The target was a CPCC family cysteine-rich protein from Streptomyces sp. NBC_00659.

Target sequence: MVFADVIGRAENGPYCCPCCGFVTLAERAMYEICPVCFWEDDGQDDHDADECRGGPNGRLSLTEARRNFEATGSCSGRFSPQVRAPRPEEHPDIAPHYGTGVLYRGTPSSDQN

Starting minibinder: SLPEKFFIKAILDAYKYLSKKPEFKEFVKEDKVDVKDPKSLFGGILMFFKEILLPNATEEDEAHRILLLESYKAYKKSQQ

Folding the sequences together gives this model.
Amino acid sequence: MVFADVIGRAENGPYCCPCCGFVTLAERAMYEICPVCFWEDDGQDDHDADECRGGPNGRLSLTEARRNFEATGSCSGRFSPQVRAPRPEEHPDIAPHYGTGVLYRGTPSSDQN
Amino acid sequence: SLPEKFFIKAILDAYKYLSKKPEFKEFVKEDKVDVKDPKSLFGGILMFFKEILLPNATEEDEAHRILLLESYKAYKKSQQ
């Protein structure tokens, strides 16, 4: 069983977008729009990725958004004119980040700077 | 609580502002937004901003969106 837990200093990110994986979110679950893929972060992640939450992403599940991004570069084709390529400082291999902030149950939480 | 009341007021203020736009009235109908349920209304308003307004949003449109999201952030932080 997987439980989501946002660790560290949530308001002090940055975090990876759960759709595209780039470091574009200052805080999780605060309805920020990722500028790379245009996913609006309602807090969805791996544990509920197949659900359609019906909020700002409508009928788009995170699983479908990830597939769309891999195929086309946006979470949904209608946003293709509005997305942009990730900046170098948004690459998770370069920039410091807290991942998506999710820990699996059984893994101790810890503060990270 | 006061942060929750402020957040609900911000939802209703955004609803009142957007209801002046014919495209919002159609969006609410077509996407079956339940305007009497604050959760449905909040999600619907955010979806309308992202899908319809943000490509050509005015400064006033953006101000309403920002105020709504800041009220949500304050509400969520009050629950920690």

All structures and outcomes here were computed, not measured.

Predicted binding strength for the M47W+L54P mutant was higher than for the starting design. In binder helix 3, Trp47 lay against the target's Pro56 and Gly58 as methionine had, perhaps covering that loop better with its broad ring. Binder Leu54 had only grazed the target, whereas Pro54 formed a backbone hydrogen bond to target Gln82. Neither edit could be credited alone, and both were kept in the new incumbent.

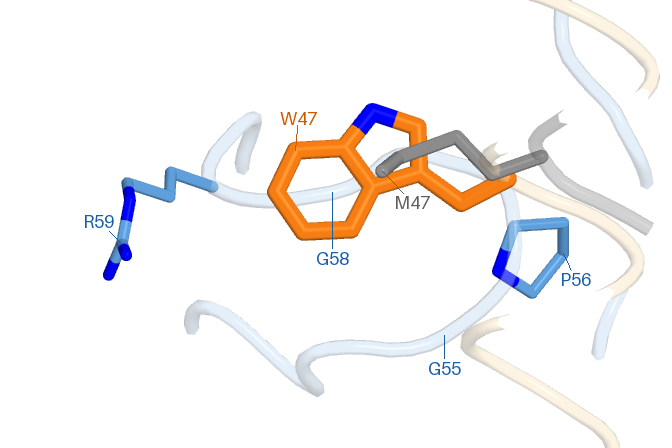
M47W, with the old side chain in gray, the new one in orange, and target Gly55, Pro56, Gly58 and Arg59 in blue. Only one of the repeated predictions is pictured each time, with dashes for its possible hydrogen bonds; only those that persist from model to model count as bonds in the text.

K39E+E51R appeared to impair predicted binding severely. The mutant had no reliable docked structure and was dropped. Binder Lys39 had made no lasting contact, but Glu51 had formed a salt bridge with target Arg78. Replacing that pair with two positive charges was the likelier cause.

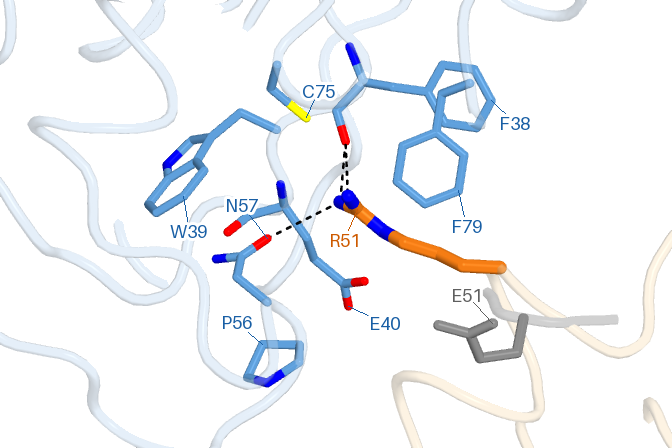
E51R near target Phe38, Glu40, Asn57 and Phe79.

With G43N+Y72Q in place, modelled binding fell. Binder Tyr72 had touched the target's Phe3, Met30 and Tyr31 and hydrogen-bonded to its Ala29 backbone, while Gln72 kept only the Tyr31 contact. The new Asn43 met target Gly55, and the binder shifted. Losing the aromatic ring plausibly cost more than was gained, and the incumbent stayed.

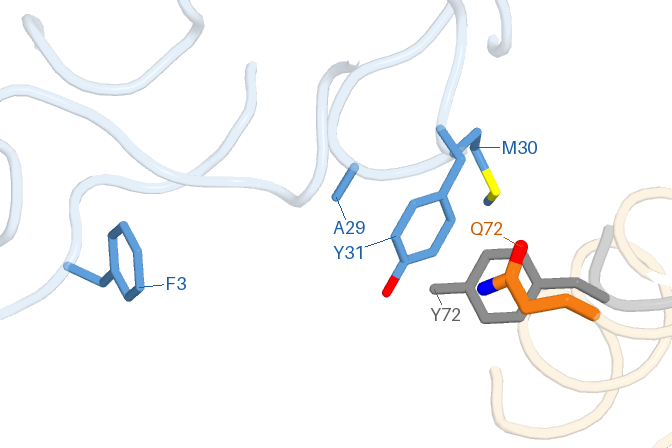
Y72Q beside target Phe3, Ala29, Met30 and Tyr31.

Introducing K50R+K77L gave roughly steady predicted binding. Arg50 kept lysine's hydrogen bond to the target's Phe38 backbone, traded one to Asn57 for one to the Pro56 backbone, and formed a salt bridge with Glu40. However, it sat near the target's positive Arg78, and Leu77 gave up a salt bridge to target Glu27. Gains and losses may have cancelled, and neither edit was kept.

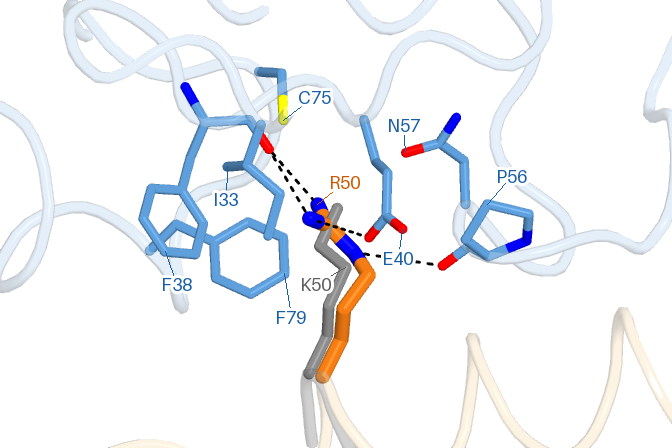
K50R among target Phe38, Glu40, Pro56 and Phe79.

Against the incumbent, the W47M+K50F mutant lost heavily on predicted affinity. It could not be placed with confidence. Since Met47 had been tolerated in the starting design, suspicion fell on Phe50, whose ring could not replace lysine's hydrogen bonds to the target's Asn57 and Phe38 backbone.

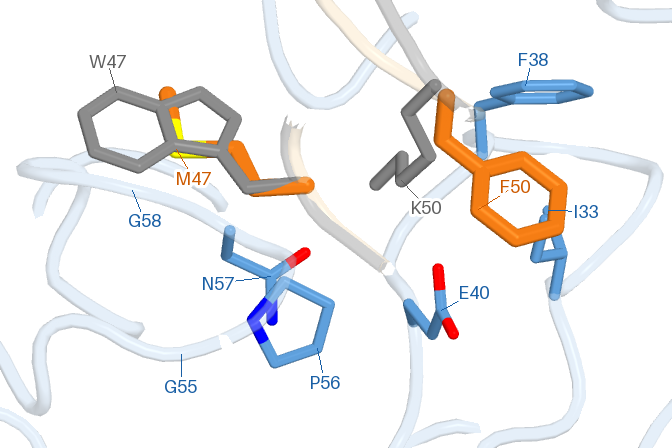
W47M+K50F laid onto the incumbent's pose, with target Phe38, Glu40, Pro56 and Asn57.

Computed binding strength for the P22E+D31N+L53P mutant was higher than for the incumbent. Binder Asn31 replaced aspartate's salt bridge to target Arg59 with a hydrogen bond, Pro53 lost leucine's contact with target Phe38, and position 22 still had no stable partner. Meanwhile, binder Glu51 settled against target Arg78. These contacts did not clearly explain the gain, though a second proline may have stiffened the binder's loop. All three edits were carried forward.

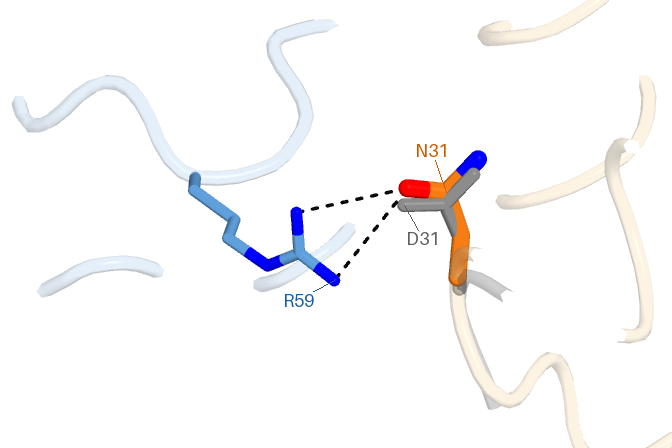
D31N beside target Arg59.

T58S+D61E appeared to weaken binding in the prediction and was set aside. Neither position had a steady target contact before or after. Packing was lost between binder Glu51 and target Arg78, and between binder Pro54 and target Gln82, which suggested an indirect effect through the start of helix 4.

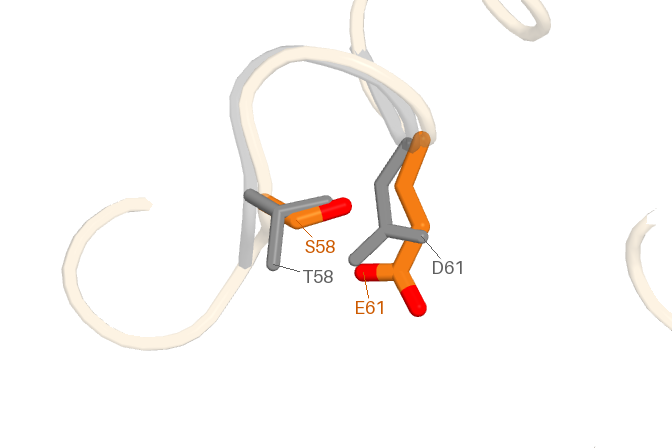
T58S+D61E, with the old binder laid onto the new pose.

With K50H+I66T in place, predicted binding rose. Like lysine, His50 lay against the target's Phe38, Glu40 and Phe79, but it also reached Ile33 and hydrogen-bonded to the backbones of both Phe38 and Pro56, giving up the bond to Asn57. A compact polar ring seemed to suit this mix of hydrophobic side chains and exposed backbone. Binder Pro53 also gained contacts with target Phe38 and Gln82. Position 66 stayed off the interface, though its share was not isolated, and both edits joined the incumbent.

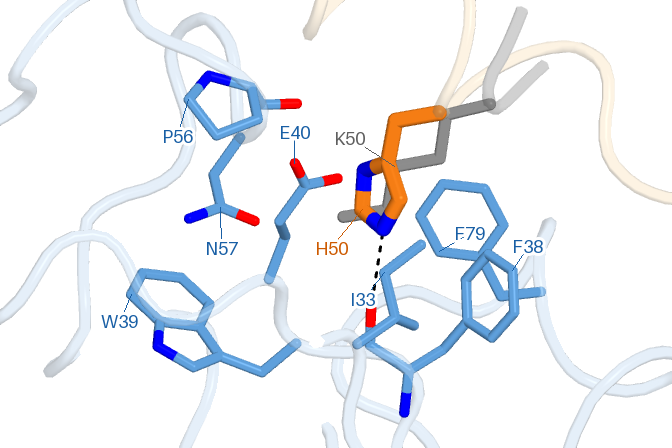
K50H among target Ile33, Phe38, Glu40, Pro56 and Phe79.

Introducing E62I+K76I gave tighter predicted binding, and this mutant became the incumbent. Binder Lys76 had paired with target Asp5, whereas Ile76 only brushed target Met30. Position 62 made no lasting contact in either form. Binder Lys77 gained a salt bridge to target Glu27, so the end of helix 4 may have settled more favorably.

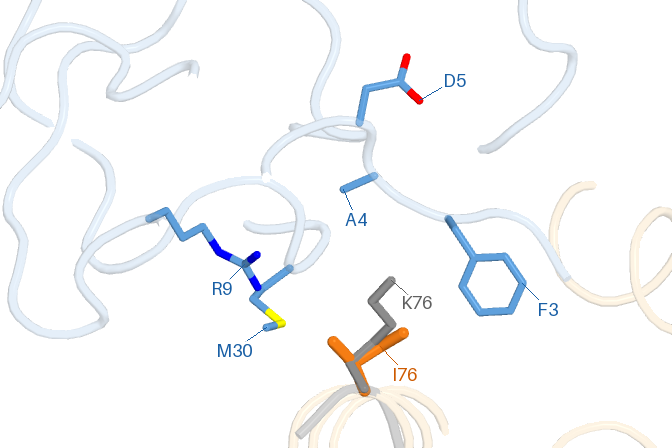
K76I near target Phe3, Asp5 and Met30.

Against the incumbent, the K73S+K77M mutant lost by a wide margin on computed affinity. No dependable bound arrangement emerged. Both binder lysines had formed salt bridges with target Glu27, and Lys73 had also leaned on target Met30. Lys77 had been removed earlier without net cost, so losing Lys73, or both charges together, probably did the damage.

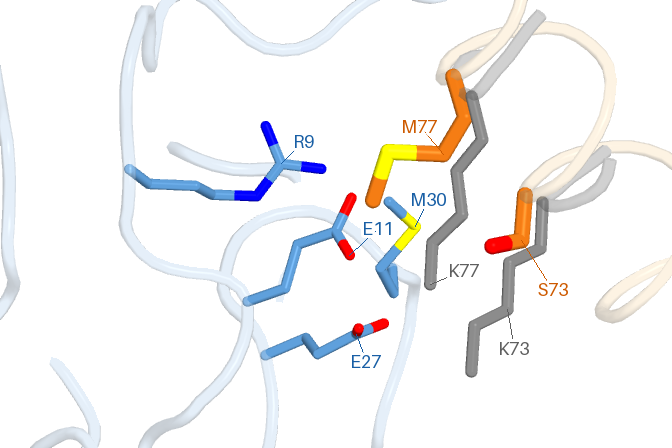
K73S+K77M laid onto the incumbent's pose, with target Glu27 and Met30.

Predicted binding strength for the R65Q+Y72H mutant was far lower than for the incumbent. Its placement was uncertain, leaving only the old contacts as evidence. Binder Arg65 had formed a salt bridge with the target's Glu40, touched its Ile33 and hydrogen-bonded to its Tyr31 backbone. Binder Tyr72 had covered target Met30 and Tyr31. The missing charge, the smaller ring or both could have been responsible.

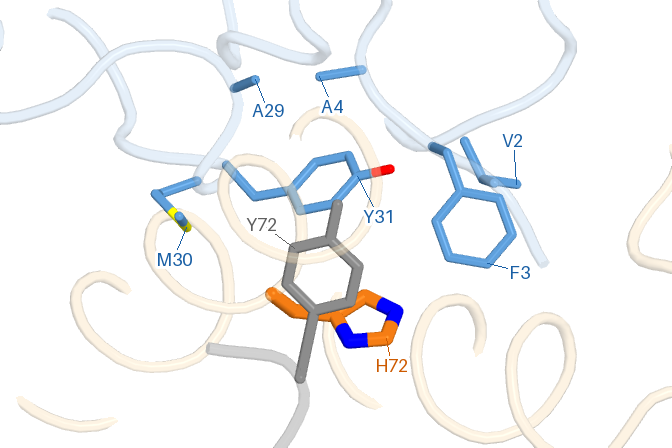
Y72H laid onto the incumbent's pose, with target Phe3, Met30 and Tyr31.

R65Y+L69M appeared to impair modelled binding greatly and was discarded. Met69 still met target Tyr31 as leucine had, but Tyr65 only skimmed target Tyr31 and Glu40, without arginine's hydrogen bond or salt bridge. This again pointed to a need for a long, positive side chain at binder position 65.

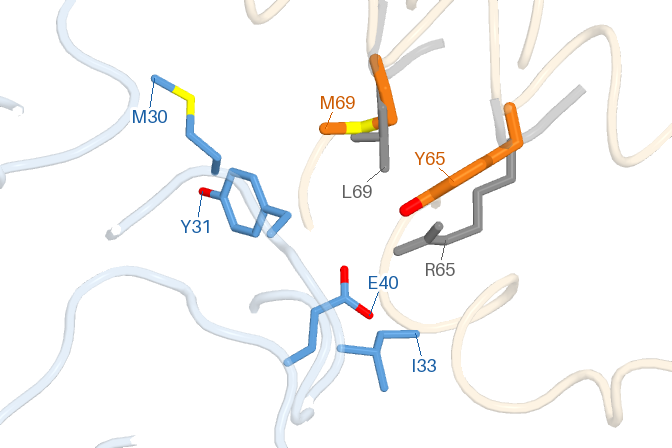
R65Y+L69M beside target Tyr31, Ile33 and Glu40.

With L46M+P53W in place, predicted binding fell, and the incumbent stood. Met46 retained leucine's contacts with target Tyr31 and Pro56. Trp53 rested on target Ile33 instead of Phe38 and Gln82, while binder Arg65 lost its own contact with Ile33. The bulky ring may have competed for that surface.

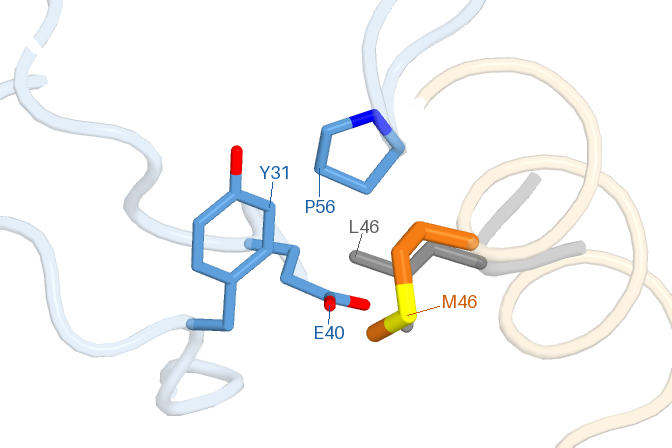
L46M beside target Tyr31, Glu40 and Pro56.

Introducing F42M+L69F gave much looser predicted binding. The mutant yielded no trustworthy complex and was dropped. Binder Phe42 and Leu69 had both pressed on target Tyr31, from helices 3 and 4 respectively. Both replacements were still hydrophobic, which suggested that shape mattered around this tyrosine.

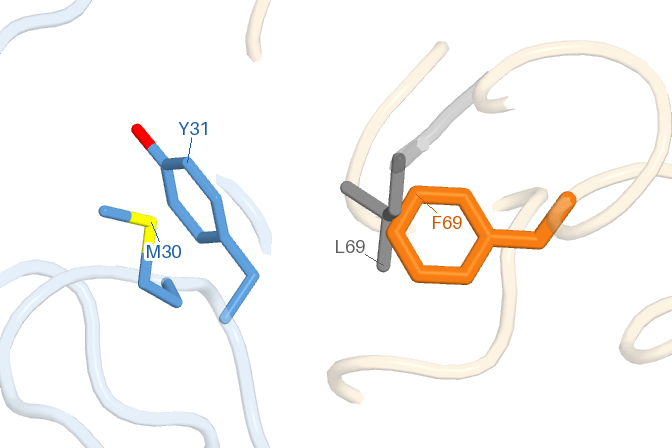
L69F laid onto the incumbent's pose, with target Met30 and Tyr31.

Against the incumbent, the G43H+W47S mutant lost badly on modelled affinity. Where glycine had lightly touched the target's Gly54 to Pro56 loop, His43 contacted target Gly55 and hydrogen-bonded to target Tyr31. Ser47 still reached target Pro56 but no longer Gly58. Reduced coverage of the loop, crowding at position 43 or both presumably outweighed the new bond.

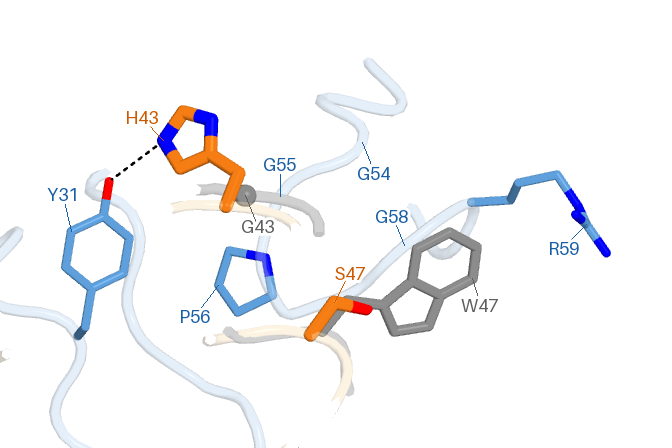
G43H+W47S near target Tyr31, Gly55, Pro56 and Gly58.

Computed binding strength for the F42L+H50V mutant was far below the incumbent's. No convincing binding mode was found. Valine could not supply histidine's hydrogen bonds to the target's Phe38 and Pro56 backbones, and leucine offered less surface to target Tyr31. The result echoed earlier losses involving each position, without separating the two.

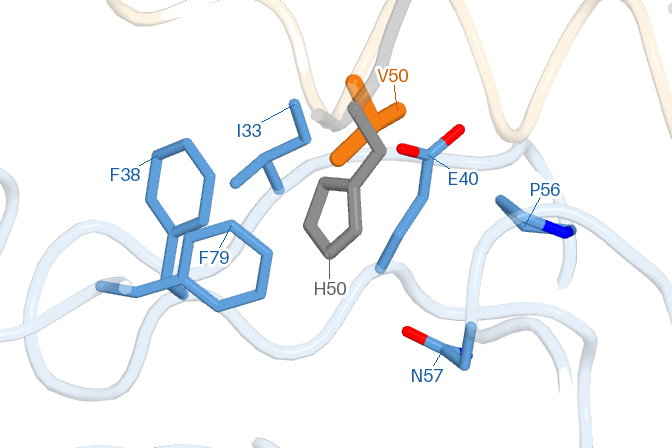
H50V laid onto the incumbent's pose, with target Ile33, Phe38, Glu40 and Pro56.

I8T+K39M appeared to reduce predicted binding sharply and was not kept. Binder position 8 had no steady target contact either way, and Met39 lost only lysine's glancing contact with target Met1 and Val2. The binder nevertheless shifted. The contacts did not explain so large a loss, though a polar Thr8 might have disturbed the binder's own fold.

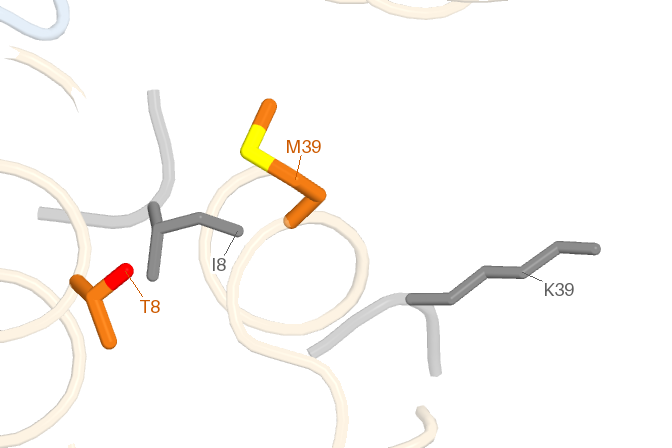
I8T+K39M, with the old binder laid onto the new pose.

With F42A+L46I+E51D in place, predicted binding fell steeply, and the incumbent remained. The mutant could not be docked reliably. Ala42 removed a ring from beside target Tyr31, Ile46 reshaped a side chain that had met target Tyr31 and Pro56, and the shorter Asp51 may not have reached target Arg78. Any of these could have contributed.

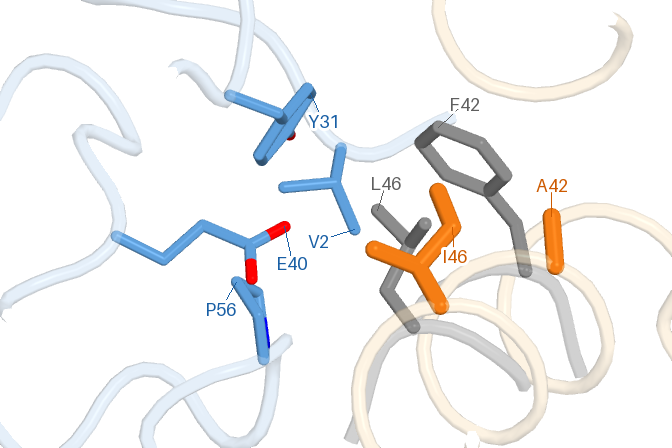
F42A+L46I laid onto the incumbent's pose, with target Tyr31, Glu40 and Pro56.

The best design overall carried P22E+D31N+M47W+K50H+L53P+L54P+E62I+I66T+K76I. It was predicted to bind far better than the start, with a confidently modelled interface.

Final sequence: SLPEKFFIKAILDAYKYLSKKEEFKEFVKENKVDVKDPKSLFGGILWFFHEIPPPNATEEDIAHRTLLLESYKAYIKSQQ

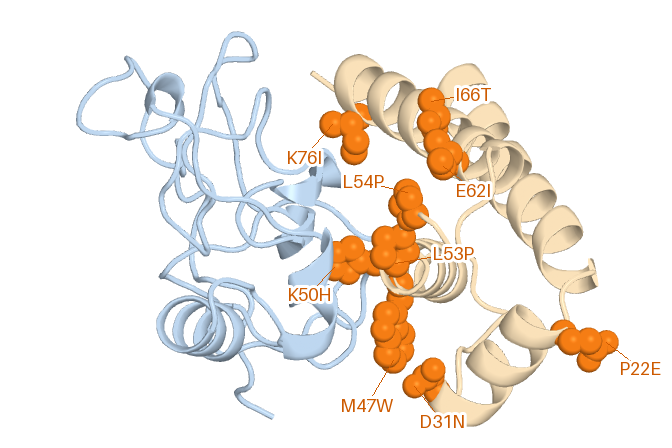
The whole final complex, with the target in pale blue, the binder in pale orange, and side chains that differ from the start as orange spheres.

The predictions favored a binder that surrounded target Tyr31 with closely fitting hydrophobic side chains, here Phe42, Leu46, Leu69 and Tyr72. They also favored a broad Trp47 over target Pro56 and Gly58, with a small Gly43 nearby. At binder position 50, they preferred a side chain able both to pack and to donate hydrogen bonds to the target backbone: lysine and arginine were tolerated, and histidine featured in the best design. Around this center, the favored charges paired binder Glu51 with target Arg78, binder Arg65 with target Glu40, and binder Lys73 and Lys77 with target Glu27. At the edges, binder Pro53 and Pro54 met target Gln82, and binder Asn31 bonded to target Arg59.

The predictions disfavored mutants with a nonpolar residue at binder position 50, a reversed charge at 51, no positive charge at 65, or neither lysine facing target Glu27. The same held for reshaped packing around target Tyr31 and a bulky ring at binder position 53, and even edits away from the interface could be costly. Because every mutant combined edits, these preferences for single positions remained inferences.